Side-chain replacements in a nanobody against a Spirulina DUF2605 protein

The target was a DUF2605 domain-containing protein from an unclassified Spirulina, possibly a single domain of it.

Target sequence: MRSPEPSELVPALLEPLLDDFLYWFGQSIDRLETAPLAFMDAAEQQQLLQSIQTAVQEVRSAKALLQATGVGVAPETLATWHHWVMQGWHVAQQQRSAESASGDDNIQQQ

Starting nanobody, numbered sequentially rather than by an antibody scheme: QVQLVESGGGLVQAGGSLRLSCAASGITISNALMGWYRQAPGKERELVAGISIRVGLTYYADSVKGRFTISRDNAKNTVYLQMNSLKPEDTAVYYCAALDRYGEEPEYWGQGTQVTVSS

Computed backbone of the complex, before any changes:
Amino acid sequence: MRSPEPSELVPALLEPLLDDFLYWFGQSIDRLETAPLAFMDAAEQQQLLQSIQTAVQEVRSAKALLQATGVGVAPETLATWHHWVMQGWHVAQQQRSAESASGDDNIQQQ
Amino acid sequence: QVQLVESGGGLVQAGGSLRLSCAASGITISNALMGWYRQAPGKERELVAGISIRVGLTYYADSVKGRFTISRDNAKNTVYLQMNSLKPEDTAVYYCAALDRYGEEPEYWGQGTQVTVSS
């Protein structure tokens, strides 16, 4: 039976997930801070960077609260952070696609 | 030599259902963040559904919430996307993607499977 306290997920399972988000956010921040990306406006890149940096602070606060009180994270909040992980993942995929075969620039076997 | 192989796409009438599968090899999905993306003609690739397998938590795009369900079978190293009440707007190439927590090159993508919803 799914418990009515899903926000009280076992801390041993939830905390590793929060650490995973922080790890992937760090990768995205590194990517976005290293150099301007040709496929993004500079303003769009800075805005994405800011959003991910904000998510990092939110996850850190949630982790601290979980550790201090055992209070979990709402599913919709986790979904929001997952969205930002996937946005960073989308940027990485766009960068890899541009390097390997971006349309007709380099003919790579399909 | 990681591979993600999508299957289950096809042509279906509006209101119908399809079940996509993403079979992984070369990684164990129990440690991965998994997701389905789609790219419709003329649109950017978008997240449809995601799952943190370690916790079992799932996430959905607002446009598919209540109609699509992501799930996994760790023993078969496979992630599924059950798509119900399909609409023409769901027409897209659907991609399975994995973010491996422990790999140095953590991002893997399948080649995609076409889903076409006709009226």

All structures, and all gains or losses in binding, were computed rather than measured.

1. The first variant carried E107V in the binder's CDR3, where the glutamate lay against target W89 and formed a salt bridge with R96. As a result of the replacement, predicted affinity decreased, and the starting design was kept. The variant could not be placed reliably on the target, but valine cannot pair with arginine, so losing the salt bridge was a plausible cause.

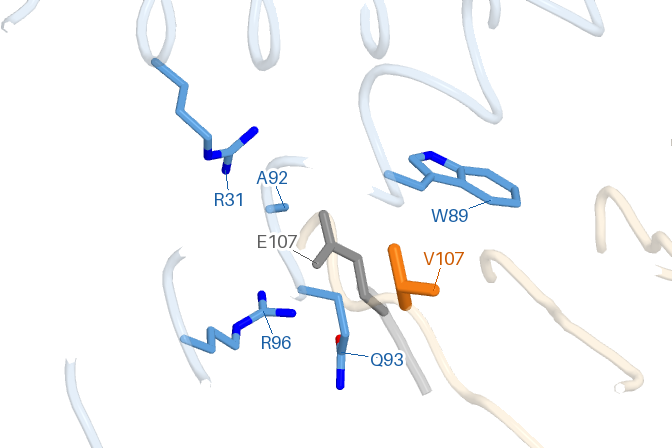
E107V near target W89, Q93 and R96, with the old side chain gray, the new one orange and target residues blue. These views use one predicted model apiece and draw its polar contacts as dashes; the text follows the consensus of the predictions, so the two can differ.

2. This variant combined S30I in CDR1 with S52F in CDR2. S30 had no stable contact, and S52 touched target L17. The model indicated greatly improved binding, and both replacements were carried forward. The binder shifted its pose, and F52 reached target L17, F21, H82 and V85, while I30 made no lasting contact. Filling a largely hydrophobic patch with an aromatic ring was the likelier explanation, although neither replacement was tested alone.

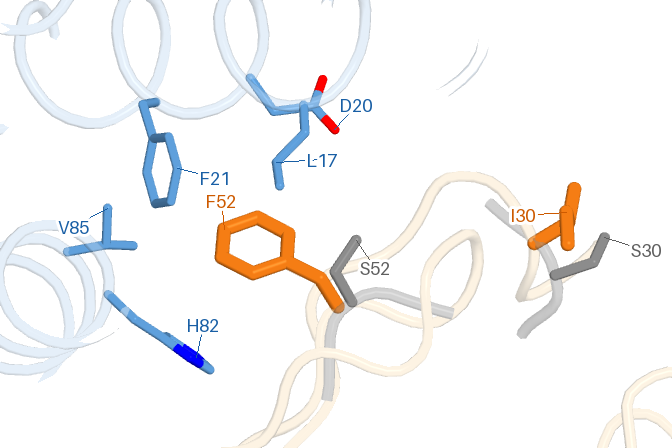
S52F and S30I, shown with target L17, D20, F21, H82 and V85.

3. Next came F52Y with E107D. F52 sat among target L17, F21, H82 and V85, while E107 hydrogen-bonded to W89 and paired with R96. Predicted affinity stood below that of the best design so far, and neither replacement was kept. D107 preserved the hydrogen bond and salt bridge. Y52 still touched L17 but hydrogen-bonded to D20 and lost F21, H82 and V85. Its hydroxyl may have drawn the ring out of the hydrophobic patch, though the shorter acid could also have contributed.

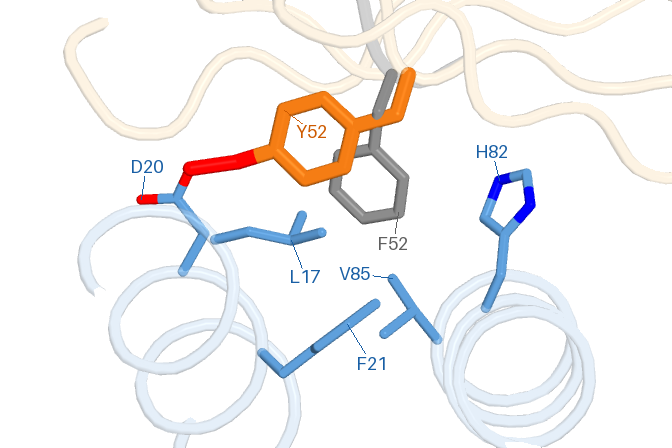
F52Y beside target L17, D20, F21, H82 and V85.

4. D100E lengthened a CDR3 aspartate that only grazed target W24. Carrying it, the binder was predicted to be severely impaired relative to the best design so far, so D100 stayed. No dependable bound structure emerged, and such a slight original contact did not explain the loss. The aspartate may have helped shape the loop between binder L99 and R101.

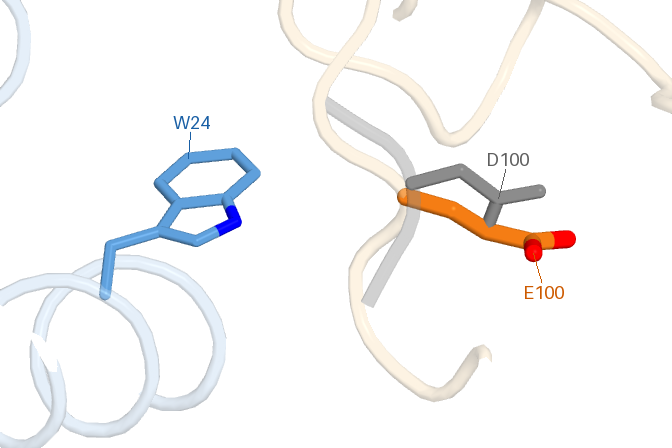
D100E next to target W24.

5. R101F replaced a CDR3 arginine that formed a salt bridge with target D20, hydrogen-bonded to the backbone of D19 and rested against Y23 and W24. Computed affinity fell sharply as a result, and the arginine was retained. The model could not settle on a binding mode. Phenylalanine might suit the aromatic neighbors, but it offers neither charge nor hydrogen-bond donors, which this acidic part of the target probably required.

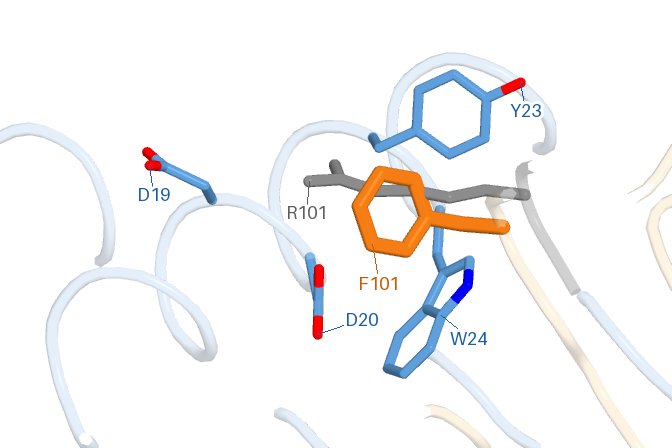
R101F among target D19, D20, Y23 and W24.

6. T58N altered a CDR2 residue in marginal contact with target H82. The prediction was for much weaker binding, and the replacement was dropped. N58 was just as peripheral, but contacts moved elsewhere: binder L33 and F52 picked up target W24, while R101 left W24 for closer contact with D20. These changes did not clearly account for the result. A beta-branched threonine may have supported the strand holding binder L57 and Y59.

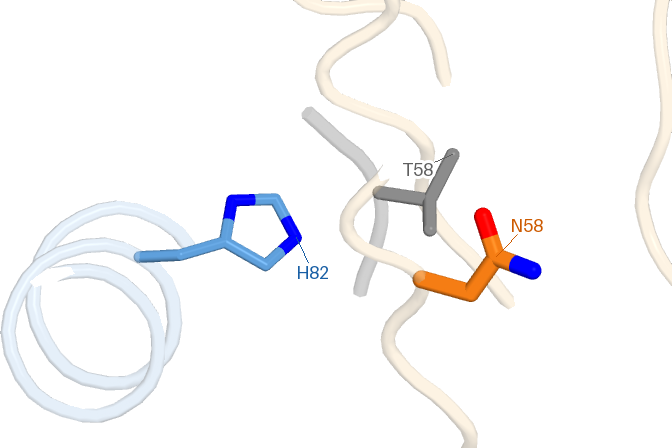
T58N near target H82.

7. E105R reversed the charge of a CDR3 residue with no consistent target contact. Modelled affinity rose above that of the best design so far, and R105 was carried forward. The arginine found no steady partner either, and binder R101 lost its hydrogen bond to the target D19 backbone, so direct contacts did not explain the gain. A longer-range attraction to the net acidic target was one possibility.

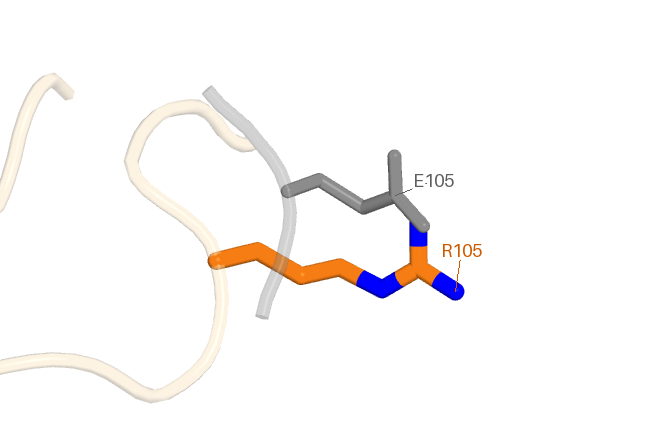
E105R, with no target residue close enough to be drawn.

8. P106R replaced a CDR3 proline that leaned on target W24. With it, the binder was expected to bind far less well than the best design so far, and P106 remained. R106 merely brushed Y23. Over in CDR2, binder R54 lost target L13, and Y59 lost both its contact with H82 and its hydrogen bond to H83. Another positive charge near binder R101 and R105 may have disturbed the loop and the way the whole binder sat.

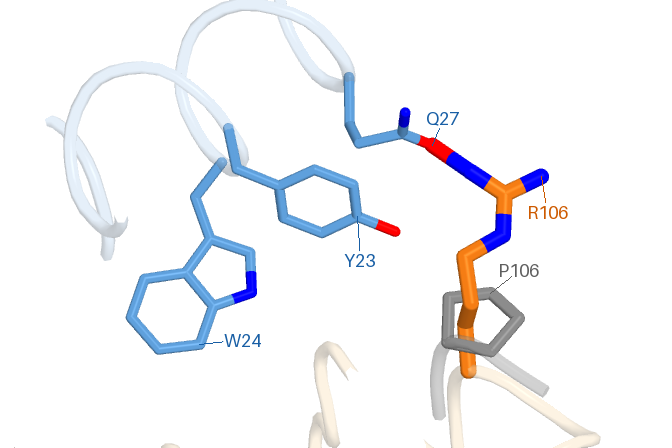
P106R with target Y23, W24 and Q27.

9. This variant paired G35V, at the end of CDR1, with P106Y. G35 scarcely reached target W89, and P106 contacted W24. Predicted affinity increased as a result, and both replacements were kept. V35 settled against target M86, whereas Y106 only skimmed Y23 and W24. Binder Y37 gained a hydrogen bond to H90, although L33 lost W89 and Y59 lost its bond to H83. Valine plausibly filled space that glycine had left empty, but this variant could not separate the two effects.

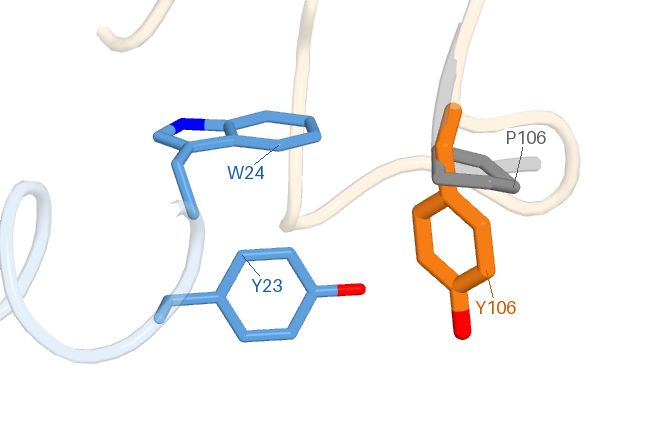
P106Y beside target Y23 and W24.

10. L99E and R101K were made together in CDR3. L99 contacted target W24 and W89, while R101 lay along D20, Y23 and W24 and formed its salt bridge with D20. The model returned heavily impaired binding, and both were discarded. There was no trustworthy pose to inspect. Glutamate would put a charge between the tryptophans, and lysine, though still positive, lacks arginine's flat guanidinium group. Either could have done the damage.

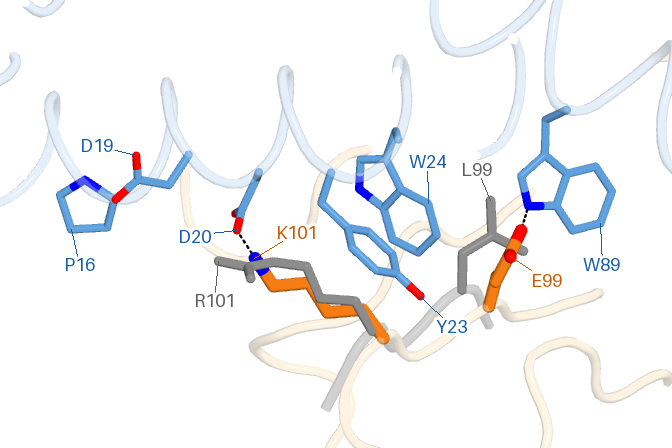
L99E and R101K, with target D19, D20, Y23, W24 and W89.

11. Y59W enlarged a CDR2 aromatic that covered target H82, H83 and M86 and hydrogen-bonded to Q87. Computed affinity exceeded that of the best design so far, and W59 was carried forward. It covered the same residues but hydrogen-bonded to H83 instead, and binder R101 gained contact with target D19. The broader indole probably fitted this helical surface better while still supplying a hydrogen-bond donor.

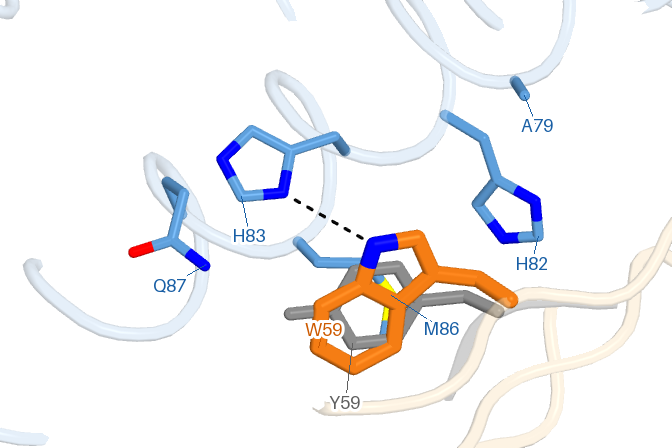
Y59W against target H82, H83, M86 and Q87.

12. L33A in CDR1 came with G50D in CDR2. L33 rested on target M86, and G50 was at the edge of contact with H82 and M86. Carrying the pair, the binder was predicted to be much poorer than the best design so far, so neither was adopted. A33 touched W24 instead, while D50 pressed against H82 and M86 and hydrogen-bonded to H82. Binder V35 lost M86, and R105 came near the like-charged target R96. Trading hydrophobic cover around M86 for a partly buried acid probably cost more than the hydrogen bond returned, with each replacement's share unknown.

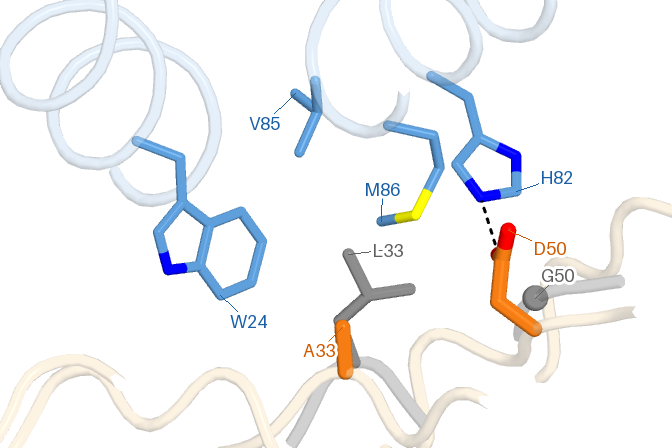
L33A and G50D, with target W24, H82, V85 and M86.

13. L99I moved the branch point of the CDR3 leucine that touched target W24 and W89. Modelled affinity decreased as a result, and leucine stayed. I99 reached both tryptophans, but binder F52 lost contact with target D20, and R101 no longer lay closely against D19 and D20. Branching nearer the backbone may have nudged the loop, suggesting that shape mattered here as well as hydrophobicity.

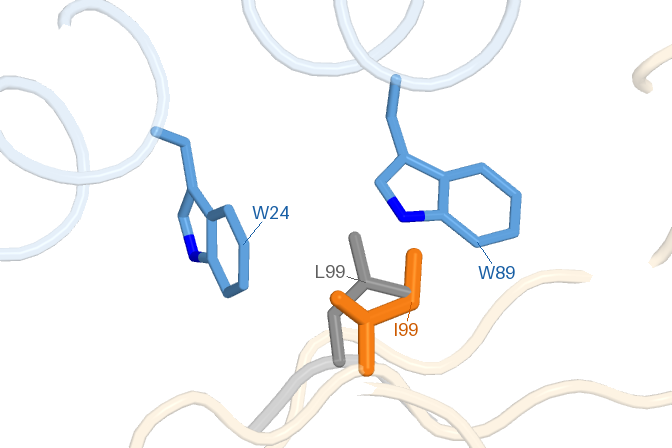
L99I with target W24 and W89.

14. L99E was then tried alone, again replacing the leucine between target W24 and W89. The model predicted a large loss of binding, and the variant was set aside. E99 touched both rings and even hydrogen-bonded to W89, while binder V55 lost target L13. The likely cost was stripping water from a carboxylate in a nonpolar site. Since L99E was this damaging by itself, variant 10 said little about lysine at 101.

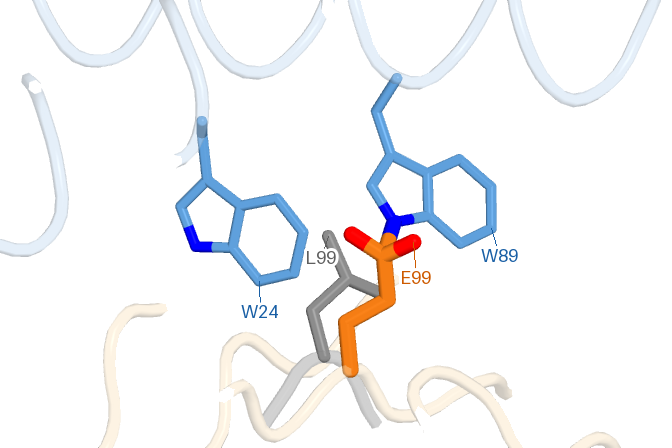
L99E with target W24 and W89.

15. This variant put tyrosines into CDR2 through F52Y and W59Y. F52 contacted target L17, D20, F21 and H82, and W59 covered H82, H83 and M86 with a hydrogen bond to H83. Predicted affinity stood far below that of the best design so far, and both original residues were retained. The tyrosines kept the same neighbors, but the hydrogen bond from 59 returned to Q87 and binder V55 lost L13. Undoing the gain from variant 11 probably explained part of the drop. A hydroxyl at 52 may have added to it, consistent with variant 3, though F52Y was never isolated.

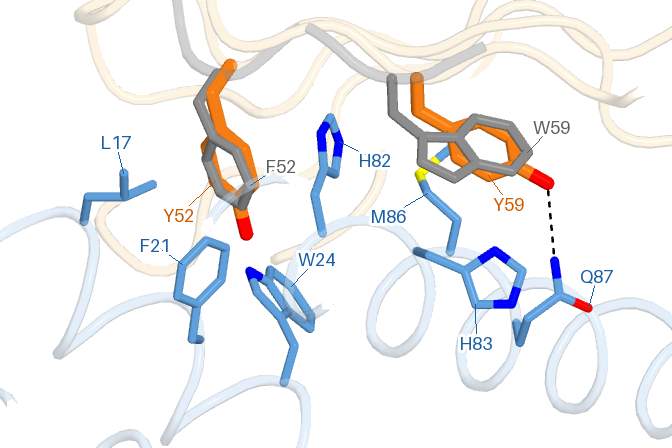
F52Y and W59Y, with target L17, F21, H82, H83, M86 and Q87.

16. Y106P restored the starting proline in place of a tyrosine that now lay against target Y23. Carrying it, the binder was essentially unchanged in predicted binding, and the best design so far kept Y106. The proline made only glancing contact with W24. Tyrosine therefore seemed to add little, which pointed to G35V as the main source of the gain in variant 9.

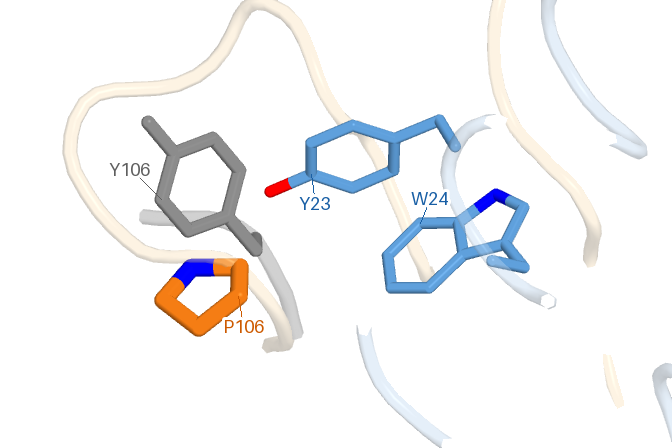
Y106P near target Y23 and W24.

17. R54G in CDR2 was combined with L99Q in CDR3. R54 touched target L13, and L99 contacted W24 and W89. As a result of the pair, computed affinity dropped steeply, and neither was kept. G54 had no lasting contact, while Q99 still met both tryptophans. Among other shifts, binder F52 lost target D20, R101 lost D19 and W109 lost W89. A polar amide at 99 was probably unfavorable, in line with the glutamate result, but removing the R54 side chain may also have mattered.

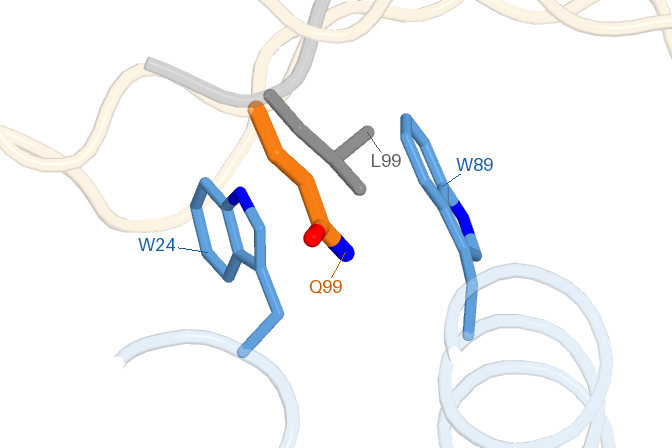
L99Q with target W24 and W89.

The best design overall was variant 11, carrying S30I, G35V, S52F, Y59W, E105R and P106Y. Its interface was modelled with confidence, and it was predicted to bind far better than the starting nanobody.

Final sequence: QVQLVESGGGLVQAGGSLRLSCAASGITIINALMVWYRQAPGKERELVAGIFIRVGLTWYADSVKGRFTISRDNAKNTVYLQMNSLKPEDTAVYYCAALDRYGERYEYWGQGTQVTVSS

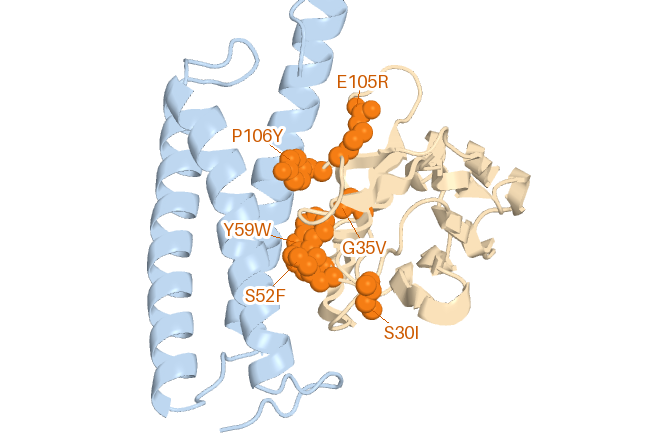
The whole final complex, with the target pale blue, the binder pale orange and the side chains that differ from the start as orange spheres.

For this target, the predictions favored close hydrophobic coverage of its helices. In the binder, that meant phenylalanine at 52 against target L17, F21 and H82, tryptophan at 59 over H82, H83 and M86, a small hydrophobe such as valine at 35 against M86 and W89, and leucine at 99 between W24 and W89. Binder L33, V55 and L57 extended this surface, as did the framework residues Y37, L47 and W109, though none was varied alone.

Charge was favored where it had a partner, with binder R101 at target D20 and binder E107 at target R96. Arginine also beat glutamate at 105, without an evident contact to explain it, while 106 accepted proline or tyrosine but not arginine.

The predictions argued against an acid or isoleucine at binder position 99, and against nonpolar replacements for R101 or E107. Less certainly, since they came in pairs, they disfavored glutamine at 99, tyrosine at 52, and cutting back L33 while adding an acid at 50. They also favored leaving T58 and D100 alone: both hardly met the target, yet conservative replacements at either brought large predicted losses.